The target was an Lrp/AsnC ligand binding domain-containing protein from an unclassified Rhizobium, possibly represented here by a single domain. Its site combined helix, strand and loop residues, and the binder was an antibody Fv.

Target sequence: MTTCVFVQLQCKPGKAYDVADRVYEREIASEIYSTSGEFDLLIKLYIPDRQDIGHFINNNILGIDGISRSLTTMTFKAF

Starting design: VH: EVQLQQSGAELVRPGASVKLSCTASGFDIYNNFIHWVKQRPEQGLEWIGRILVFRGLTRYAPKFQDKATITADTSSNTAYLQLSSLTSEDTAVYYCTRFEPGYLWKFDYWGQGTTLTVSS VL: DIQMTQTTSSLSASLGDRVTISCRASQDIDYALNWYQQKPDGTVKLLIYYTDDLYSGVPSRFSGSGSGTDYSLTISNLEQEDIATYFCQQSYSTVRTFGGGTKLEIK

Folding the sequences together gives this model.
Amino acid sequence: MTTCVFVQLQCKPGKAYDVADRVYEREIASEIYSTSGEFDLLIKLYIPDRQDIGHFINNNILGIDGISRSLTTMTFKAF
Amino acid sequence: EVQLQQSGAELVRPGASVKLSCTASGFDIYNNFIHWVKQRPEQGLEWIGRILVFRGLTRYAPKFQDKATITADTSSNTAYLQLSSLTSEDTAVYYCTRFEPGYLWKFDYWGQGTTLTVSS
Amino acid sequence: DIQMTQTTSSLSASLGDRVTISCRASQDIDYALNWYQQKPDGTVKLLIYYTDDLYSGVPSRFSGSGSGTDYSLTISNLEQEDIATYFCQQSYSTVRTFGGGTKLEIK
């Protein structure tokens, strides 16, 4: 019924927690982590198979103010 | 075992305030959404609002924004619903429930309900 | 707010029957529709989520269907323990709304 997808967000300076709150308020994220390195946030999502994954992410995440960059990783199989 | 244990029945006068409690066991409310739902006698369920406990992020249905205040205390693993300026319209059973976001948007565990009676 | 309508407020049926409970949304909710059972003692449990996904531990005689604005819950081979009120609920909006409920009685 769902596909597990990970989204990494690079946020504008000082915006990471505000962006995380905006994602939480959409009530779509299973888990959100702050991370070190190139990206500031790692978001785990379960997207219903009936929905277009690209549209789902675009409509629910990428419009949030404070995001500089995103990287979406689709998954195929859990071990 | 996941459980939500709610406080006991309340009988209060019009105009007063009341604070209802919902204590979780089997999970930590810190990382969860806790929602509150109202059910008047022989009527449907009305969503009141919710809190994401670790961020303190609340949201209310429009009709409850001036009636309800949702808070939580992580040290006691307890969520609260405060209702102000009580009237007979507030007589109902109130449920707390856990909401599982991101994985198909469902209320998977419910408290047993607290009966509130507002009477002079 | 998205209005959820269950036009049938009560149903009577016999043991072993198949019953269908309907729920209509005031707009397309894109399969984001859940079903809950409330027993006479007030206990509420999740049955079906995302239109047709059966929650863990729920008997397979419960099934859900629908799309767009029109959804239904089907109970096959009705049992005495199925005496309850059934509510639909939409999760399309972050302002959650419920149907008015359908009370099921065994005649």

The site included helical D21, Y24, E25 and R26, the adjoining loop at E27, and a stretch from Y46 to Q51. Numbering is sequential along each chain and follows no antibody scheme. All structures and effects were model predictions, untested by experiment. Each round edited the reference, meaning the best design so far.

## Round 1: VH R55W

VH R55, in CDR-H2, formed a salt bridge with target D21 and lay against Y24. Carrying R55W, the binder was predicted to be greatly impaired relative to the reference. It could not be placed reliably on the target, perhaps because the bulky, neutral indole offered D21 no countercharge.

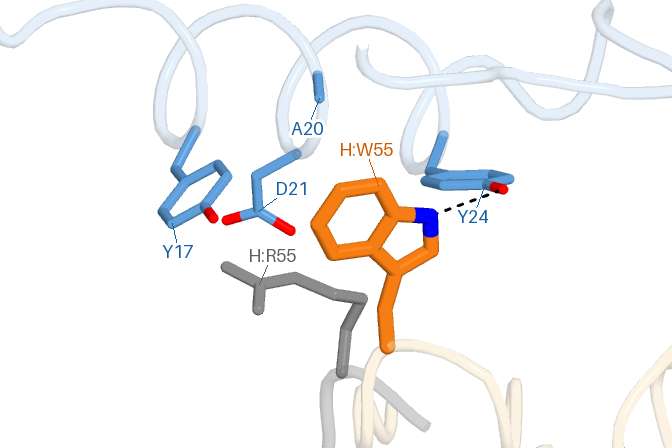
VH R55W, with the old side chain in gray, the new in orange, and target Y17, A20, D21 and Y24 in blue. Each close-up shows one of several predicted models, with close polar atoms joined by dashes; some don't hold up in repeat predictions, and the text doesn't count them.

## Round 2: VH Y103L

VH Y103, in CDR-H3, rested on target Y46. The prediction for Y103L was essentially no change, and the reference stood. Leucine found no stable contact, and VH P101 and W105 lost their interactions with target E27, suggesting that these contacts were dispensable.

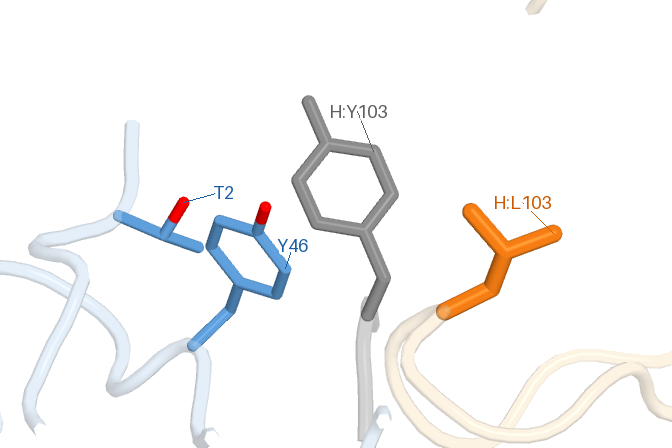
VH Y103L with target T2 and Y46.

## Round 3: VH F33T and VL Y31K

VH F33 in CDR-H1 contacted target E27, and VL Y31 in CDR-L1 contacted target R50. Together, F33T and Y31K reduced predicted binding and were dropped. Threonine scarcely reached E27, while lysine brought a like charge near target R50. Either could have outweighed a new backbone hydrogen bond between VL Y50 and that arginine.

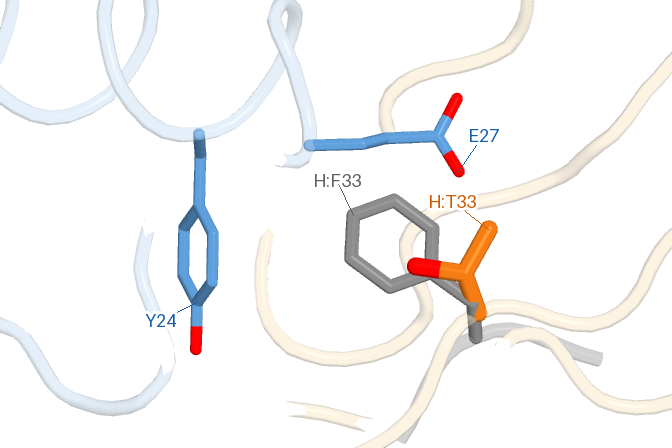
VH F33T with target Y24 and E27.

## Round 4: VH F54P

VH F54, in CDR-H2, lay against target Y24. The F54P variant was expected to bind about as tightly as the reference, which was retained. Proline made no lasting contact, and VH R55 also left Y24, so this packing apparently contributed little.

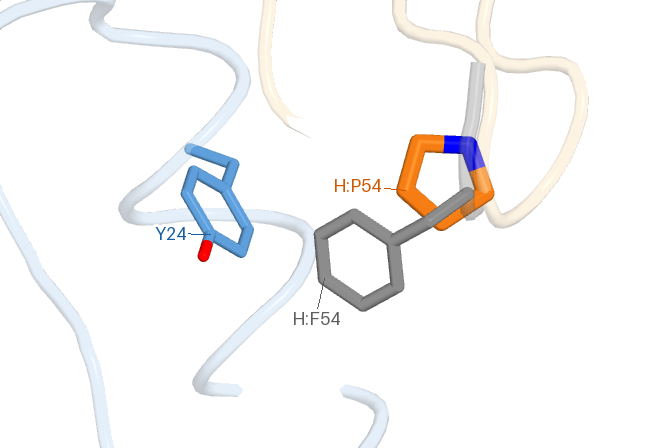
VH F54P with target Y24.

## Round 5: VH L57E

VH L57, also in CDR-H2, leaned on target D21. In the model, L57E seemed highly unfavorable to binding and was rejected. No dependable pose emerged, but repulsion between the new carboxylate and the acidic target residues D21 and E25 was a plausible cause.

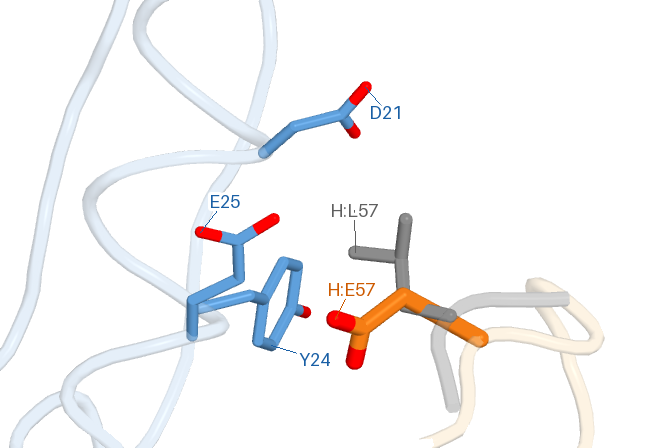
VH L57E with target D21, Y24 and E25.

## Round 6: VL D53L

VL D53, in CDR-L2, touched target M1. The D53L edit was roughly neutral for predicted affinity and was not kept. Leucine only grazed M1, probably burying too little surface to profit from its hydrophobicity.

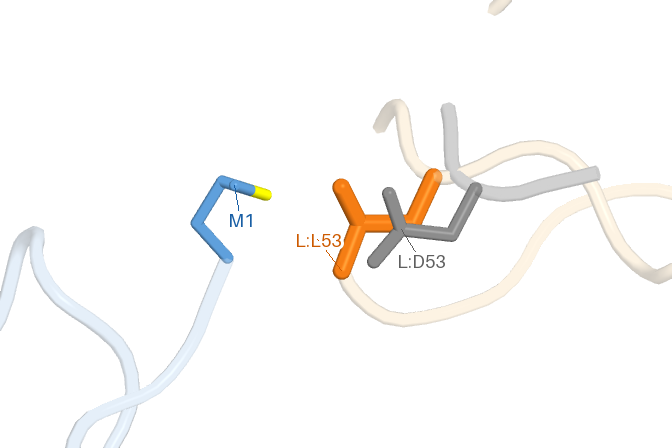
VL D53L with target M1.

## Round 7: VH R55N

This edit replaced the arginine that paired with target D21 and lay against Y24. With R55N, modelled binding was impaired, and arginine stayed. The short, neutral asparagine hardly reached D21. VH L57 gained contact with target E25, but VH P101 lost target E27, and VL D30 lost its hydrogen bond to target Q51. As with tryptophan, the missing salt bridge was the likely cost.

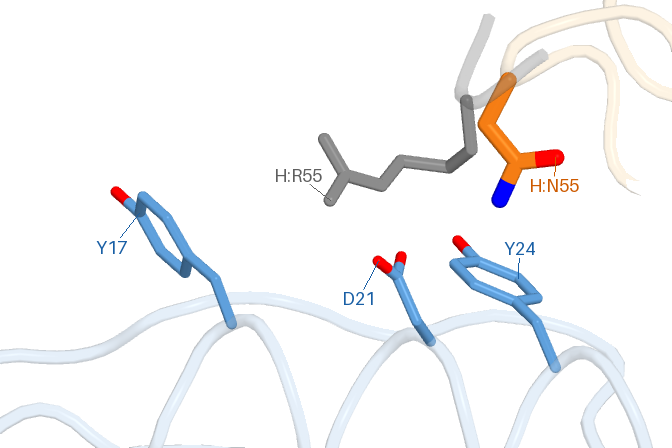
VH R55N with target Y17, D21 and Y24.

## Round 8: VH P101H

VH P101, in CDR-H3, sat against target E27. For P101H, computed binding showed no real change from the reference, which remained in place. Histidine met the same residue, and a new backbone hydrogen bond between VL Y50 and target R50 brought no evident benefit.

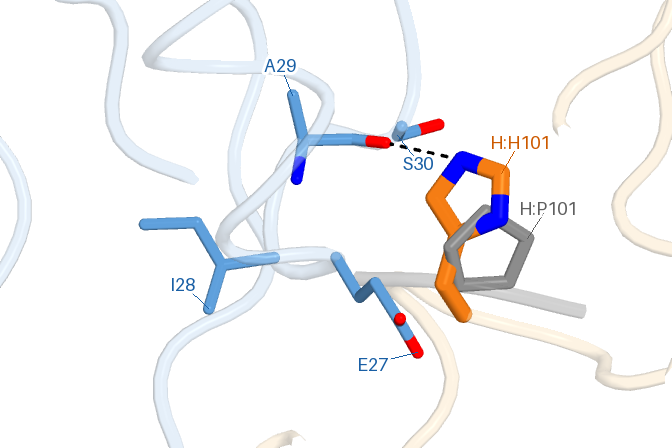
VH P101H with target E27, I28, A29 and S30.

## Round 9: VH P101L

The same proline beside target E27 was next changed to leucine. P101L boosted predicted binding, and the variant became the reference. Leucine packed against target Y24 and S30 instead. Since histidine had also removed the proline ring, the gain probably came from the fit of the branched aliphatic side chain more than from a freer backbone.

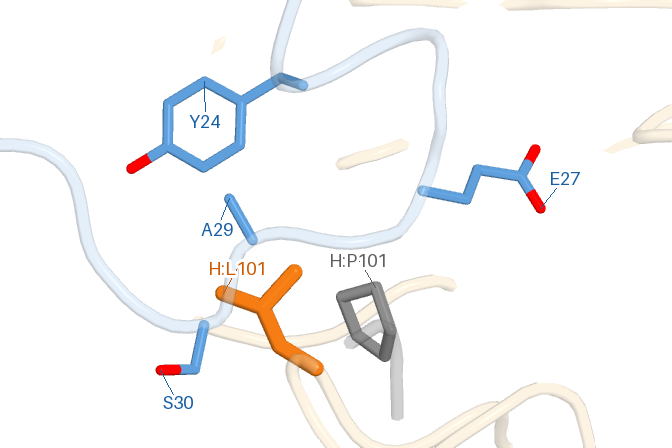
VH P101L with target Y24, E27, A29 and S30.

## Round 10: VH L57H

VH L57 still rested on target D21. The L57H variant was expected to bind more weakly than the reference and was set aside. Histidine kept the packing and added a hydrogen bond to D21, so the contacts did not explain the loss. Removing water from a polar ring may have cost more than the bond returned.

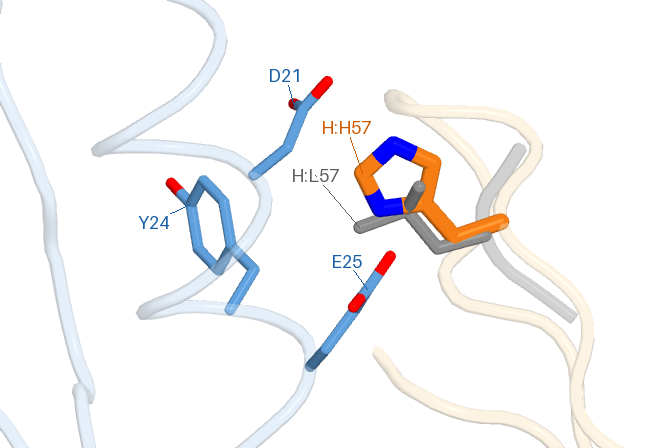
VH L57H with target D21, Y24 and E25.

## Round 11: VH G102L and VL Y50P

VH G102 in CDR-H3 lightly brushed target A29, S30 and Y46, while VL Y50 in CDR-L2 covered target P48. Combined, G102L and Y50P appeared strongly unfavorable to modelled binding, and neither was kept. Leucine reached Y46, but proline nearly lost P48. VH L104 moved from target T2 and P48 to I28, and VH W105 lost its hydrogen bond to the target E27 backbone. New hydrogen bonds from VH H35 to target E27 and VH R50 to the target E25 backbone evidently did not compensate. The two edits' effects could not be separated.

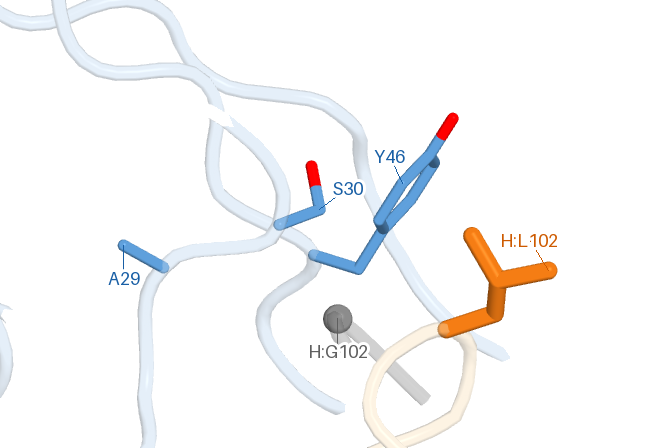
VH G102L with target A29, S30 and Y46.

## Round 12: VH L104R and VL D53E

VH L104 in CDR-H3 contacted target T2 and P48, and VL D53 by now hydrogen-bonded to the target M1 backbone. L104R with D53E enhanced predicted affinity, and both entered the reference. Arginine lay along target E27 and I28, hydrogen-bonding to N60 and the R26 backbone, while glutamate preserved the M1 bond. VH W105 gave up target F56 and its bond to the E27 backbone. Arginine's reach and multiple donors offered a plausible explanation, although neither edit was tried alone.

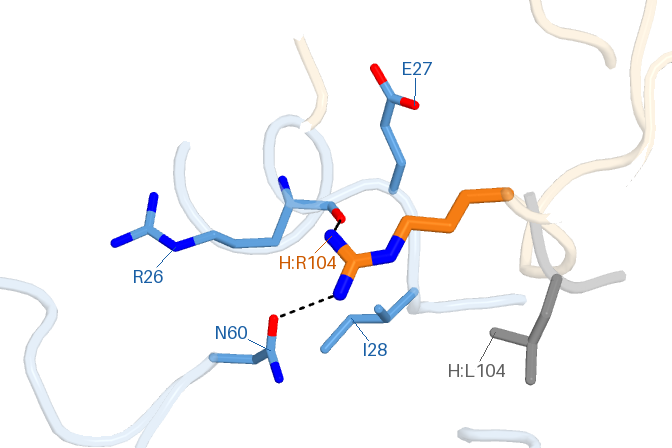
VH L104R with target R26, E27, I28 and N60, the old binder superposed on the new pose.

## Round 13: VH F99L

VH F99, in CDR-H3, bordered target E27. Carrying F99L, the binder was predicted to improve on the reference and replaced it. Leucine kept that contact, VH R104 gained a backbone-to-backbone hydrogen bond with E27, and VL Y50 gained packing against target Q51. The smaller side chain may have let the loop settle closer.

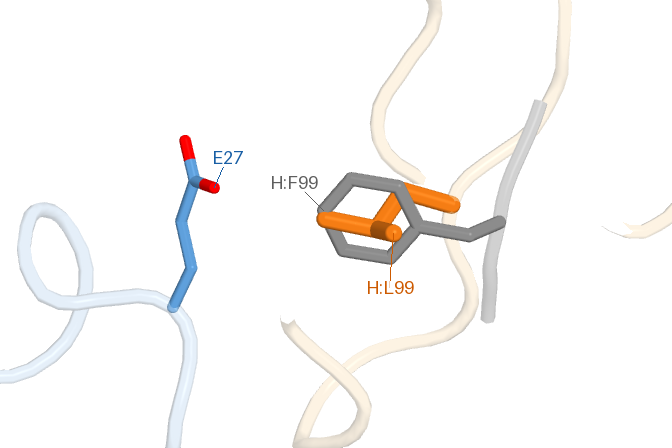
VH F99L with target E27.

## Round 14: VL Y50K

VL Y50 now spanned target P48, R50 and Q51, hydrogen-bonding to the last. The computed result for Y50K was a regression, so tyrosine stayed. Lysine held only P48, and VH R104 lost contact with target I28. A flexible cation probably substituted poorly for a broad ring beside target R50.

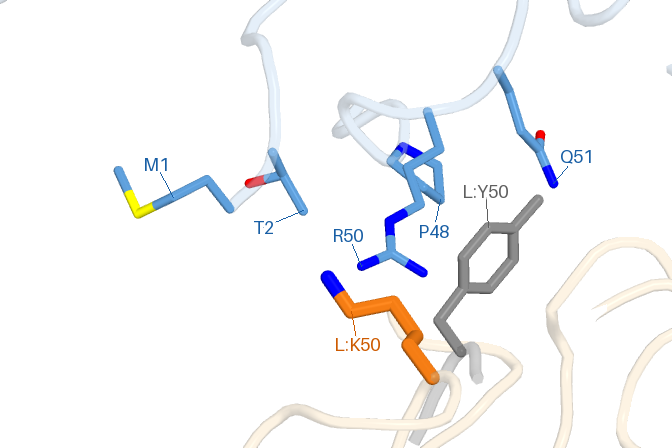
VL Y50K with target M1, T2, P48, R50 and Q51.

## Round 15: VH F33E

VH F33 still flanked target E27. In this binder, F33E sharply reduced predicted binding and was discarded. The pose was too uncertain to interpret, but an acid here would presumably repel E27, besides removing the ring's packing.

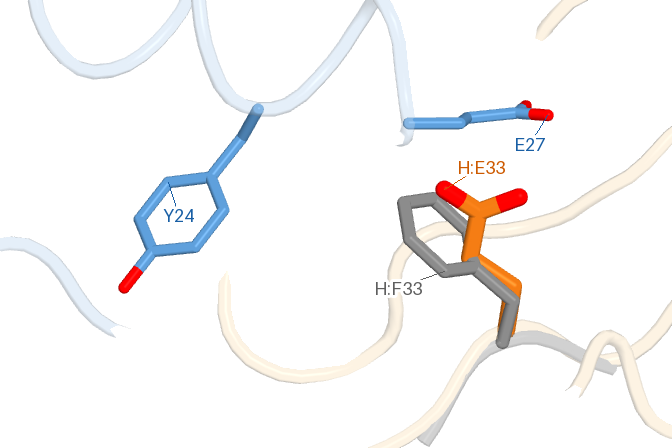
VH F33E with target Y24 and E27, the variant superposed on the earlier design's pose.

## Round 16: VL Y50P and VL R96L

VL Y50 contacted target P48, R50 and Q51, and VL R96 in CDR-L3 formed a salt bridge with target E27. The variant with Y50P and R96L was expected to bind far more weakly than the reference and was rejected. Proline only skimmed P48, leucine had no consistent partner, and the pose shifted. VH W105, VL D30 and VL T94 lost interactions with target P48, Q51 and E27, respectively. Loss of the ring, the salt bridge or both could have been responsible.

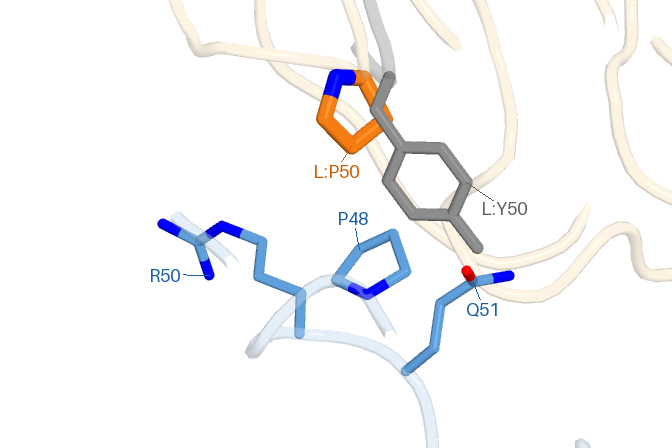
VL Y50P with target P48, R50 and Q51.

## The resulting design

The best design, from round 13, carried VH F99L, P101L and L104R with VL D53E. It was predicted to bind far better than the start, with a confidently modelled interface.

Final design: VH: EVQLQQSGAELVRPGASVKLSCTASGFDIYNNFIHWVKQRPEQGLEWIGRILVFRGLTRYAPKFQDKATITADTSSNTAYLQLSSLTSEDTAVYYCTRLELGYRWKFDYWGQGTTLTVSS VL: DIQMTQTTSSLSASLGDRVTISCRASQDIDYALNWYQQKPDGTVKLLIYYTDELYSGVPSRFSGSGSGTDYSLTISNLEQEDIATYFCQQSYSTVRTFGGGTKLEIK

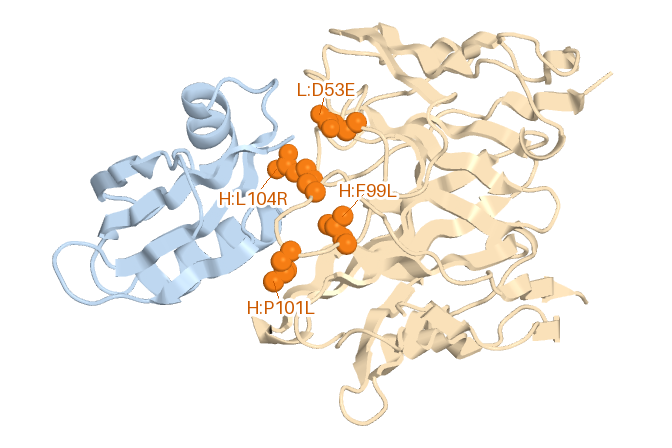
The final complex, with the target in pale blue, the binder in pale orange, and side chains differing from the start as orange spheres.

The predictions favored a binder that met the target's acids with positive charge and nonpolar packing. Target E27 was paired with VH R50 and VL R96 and flanked by VH F33 and L99, while target D21 was paired with VH R55 and flanked by VH L57. In CDR-H3, they favored leucine at VH 99 and 101 and, alongside VL E53, a long hydrogen-bond donor, arginine, at VH 104. Tyrosine at VL 50 suited target P48, R50 and Q51, whereas VH 54, VH 103 and VL 53 tolerated the replacements tried.

The predictions argued against acids at VH 33 or 57, histidine at VH 57, neutral residues at VH 55 and lysine at VL 50. On the weaker evidence of paired edits, they also discouraged bulk at VH 102, lysine at VL 31, proline at VL 50 and loss of the charge at VL 96.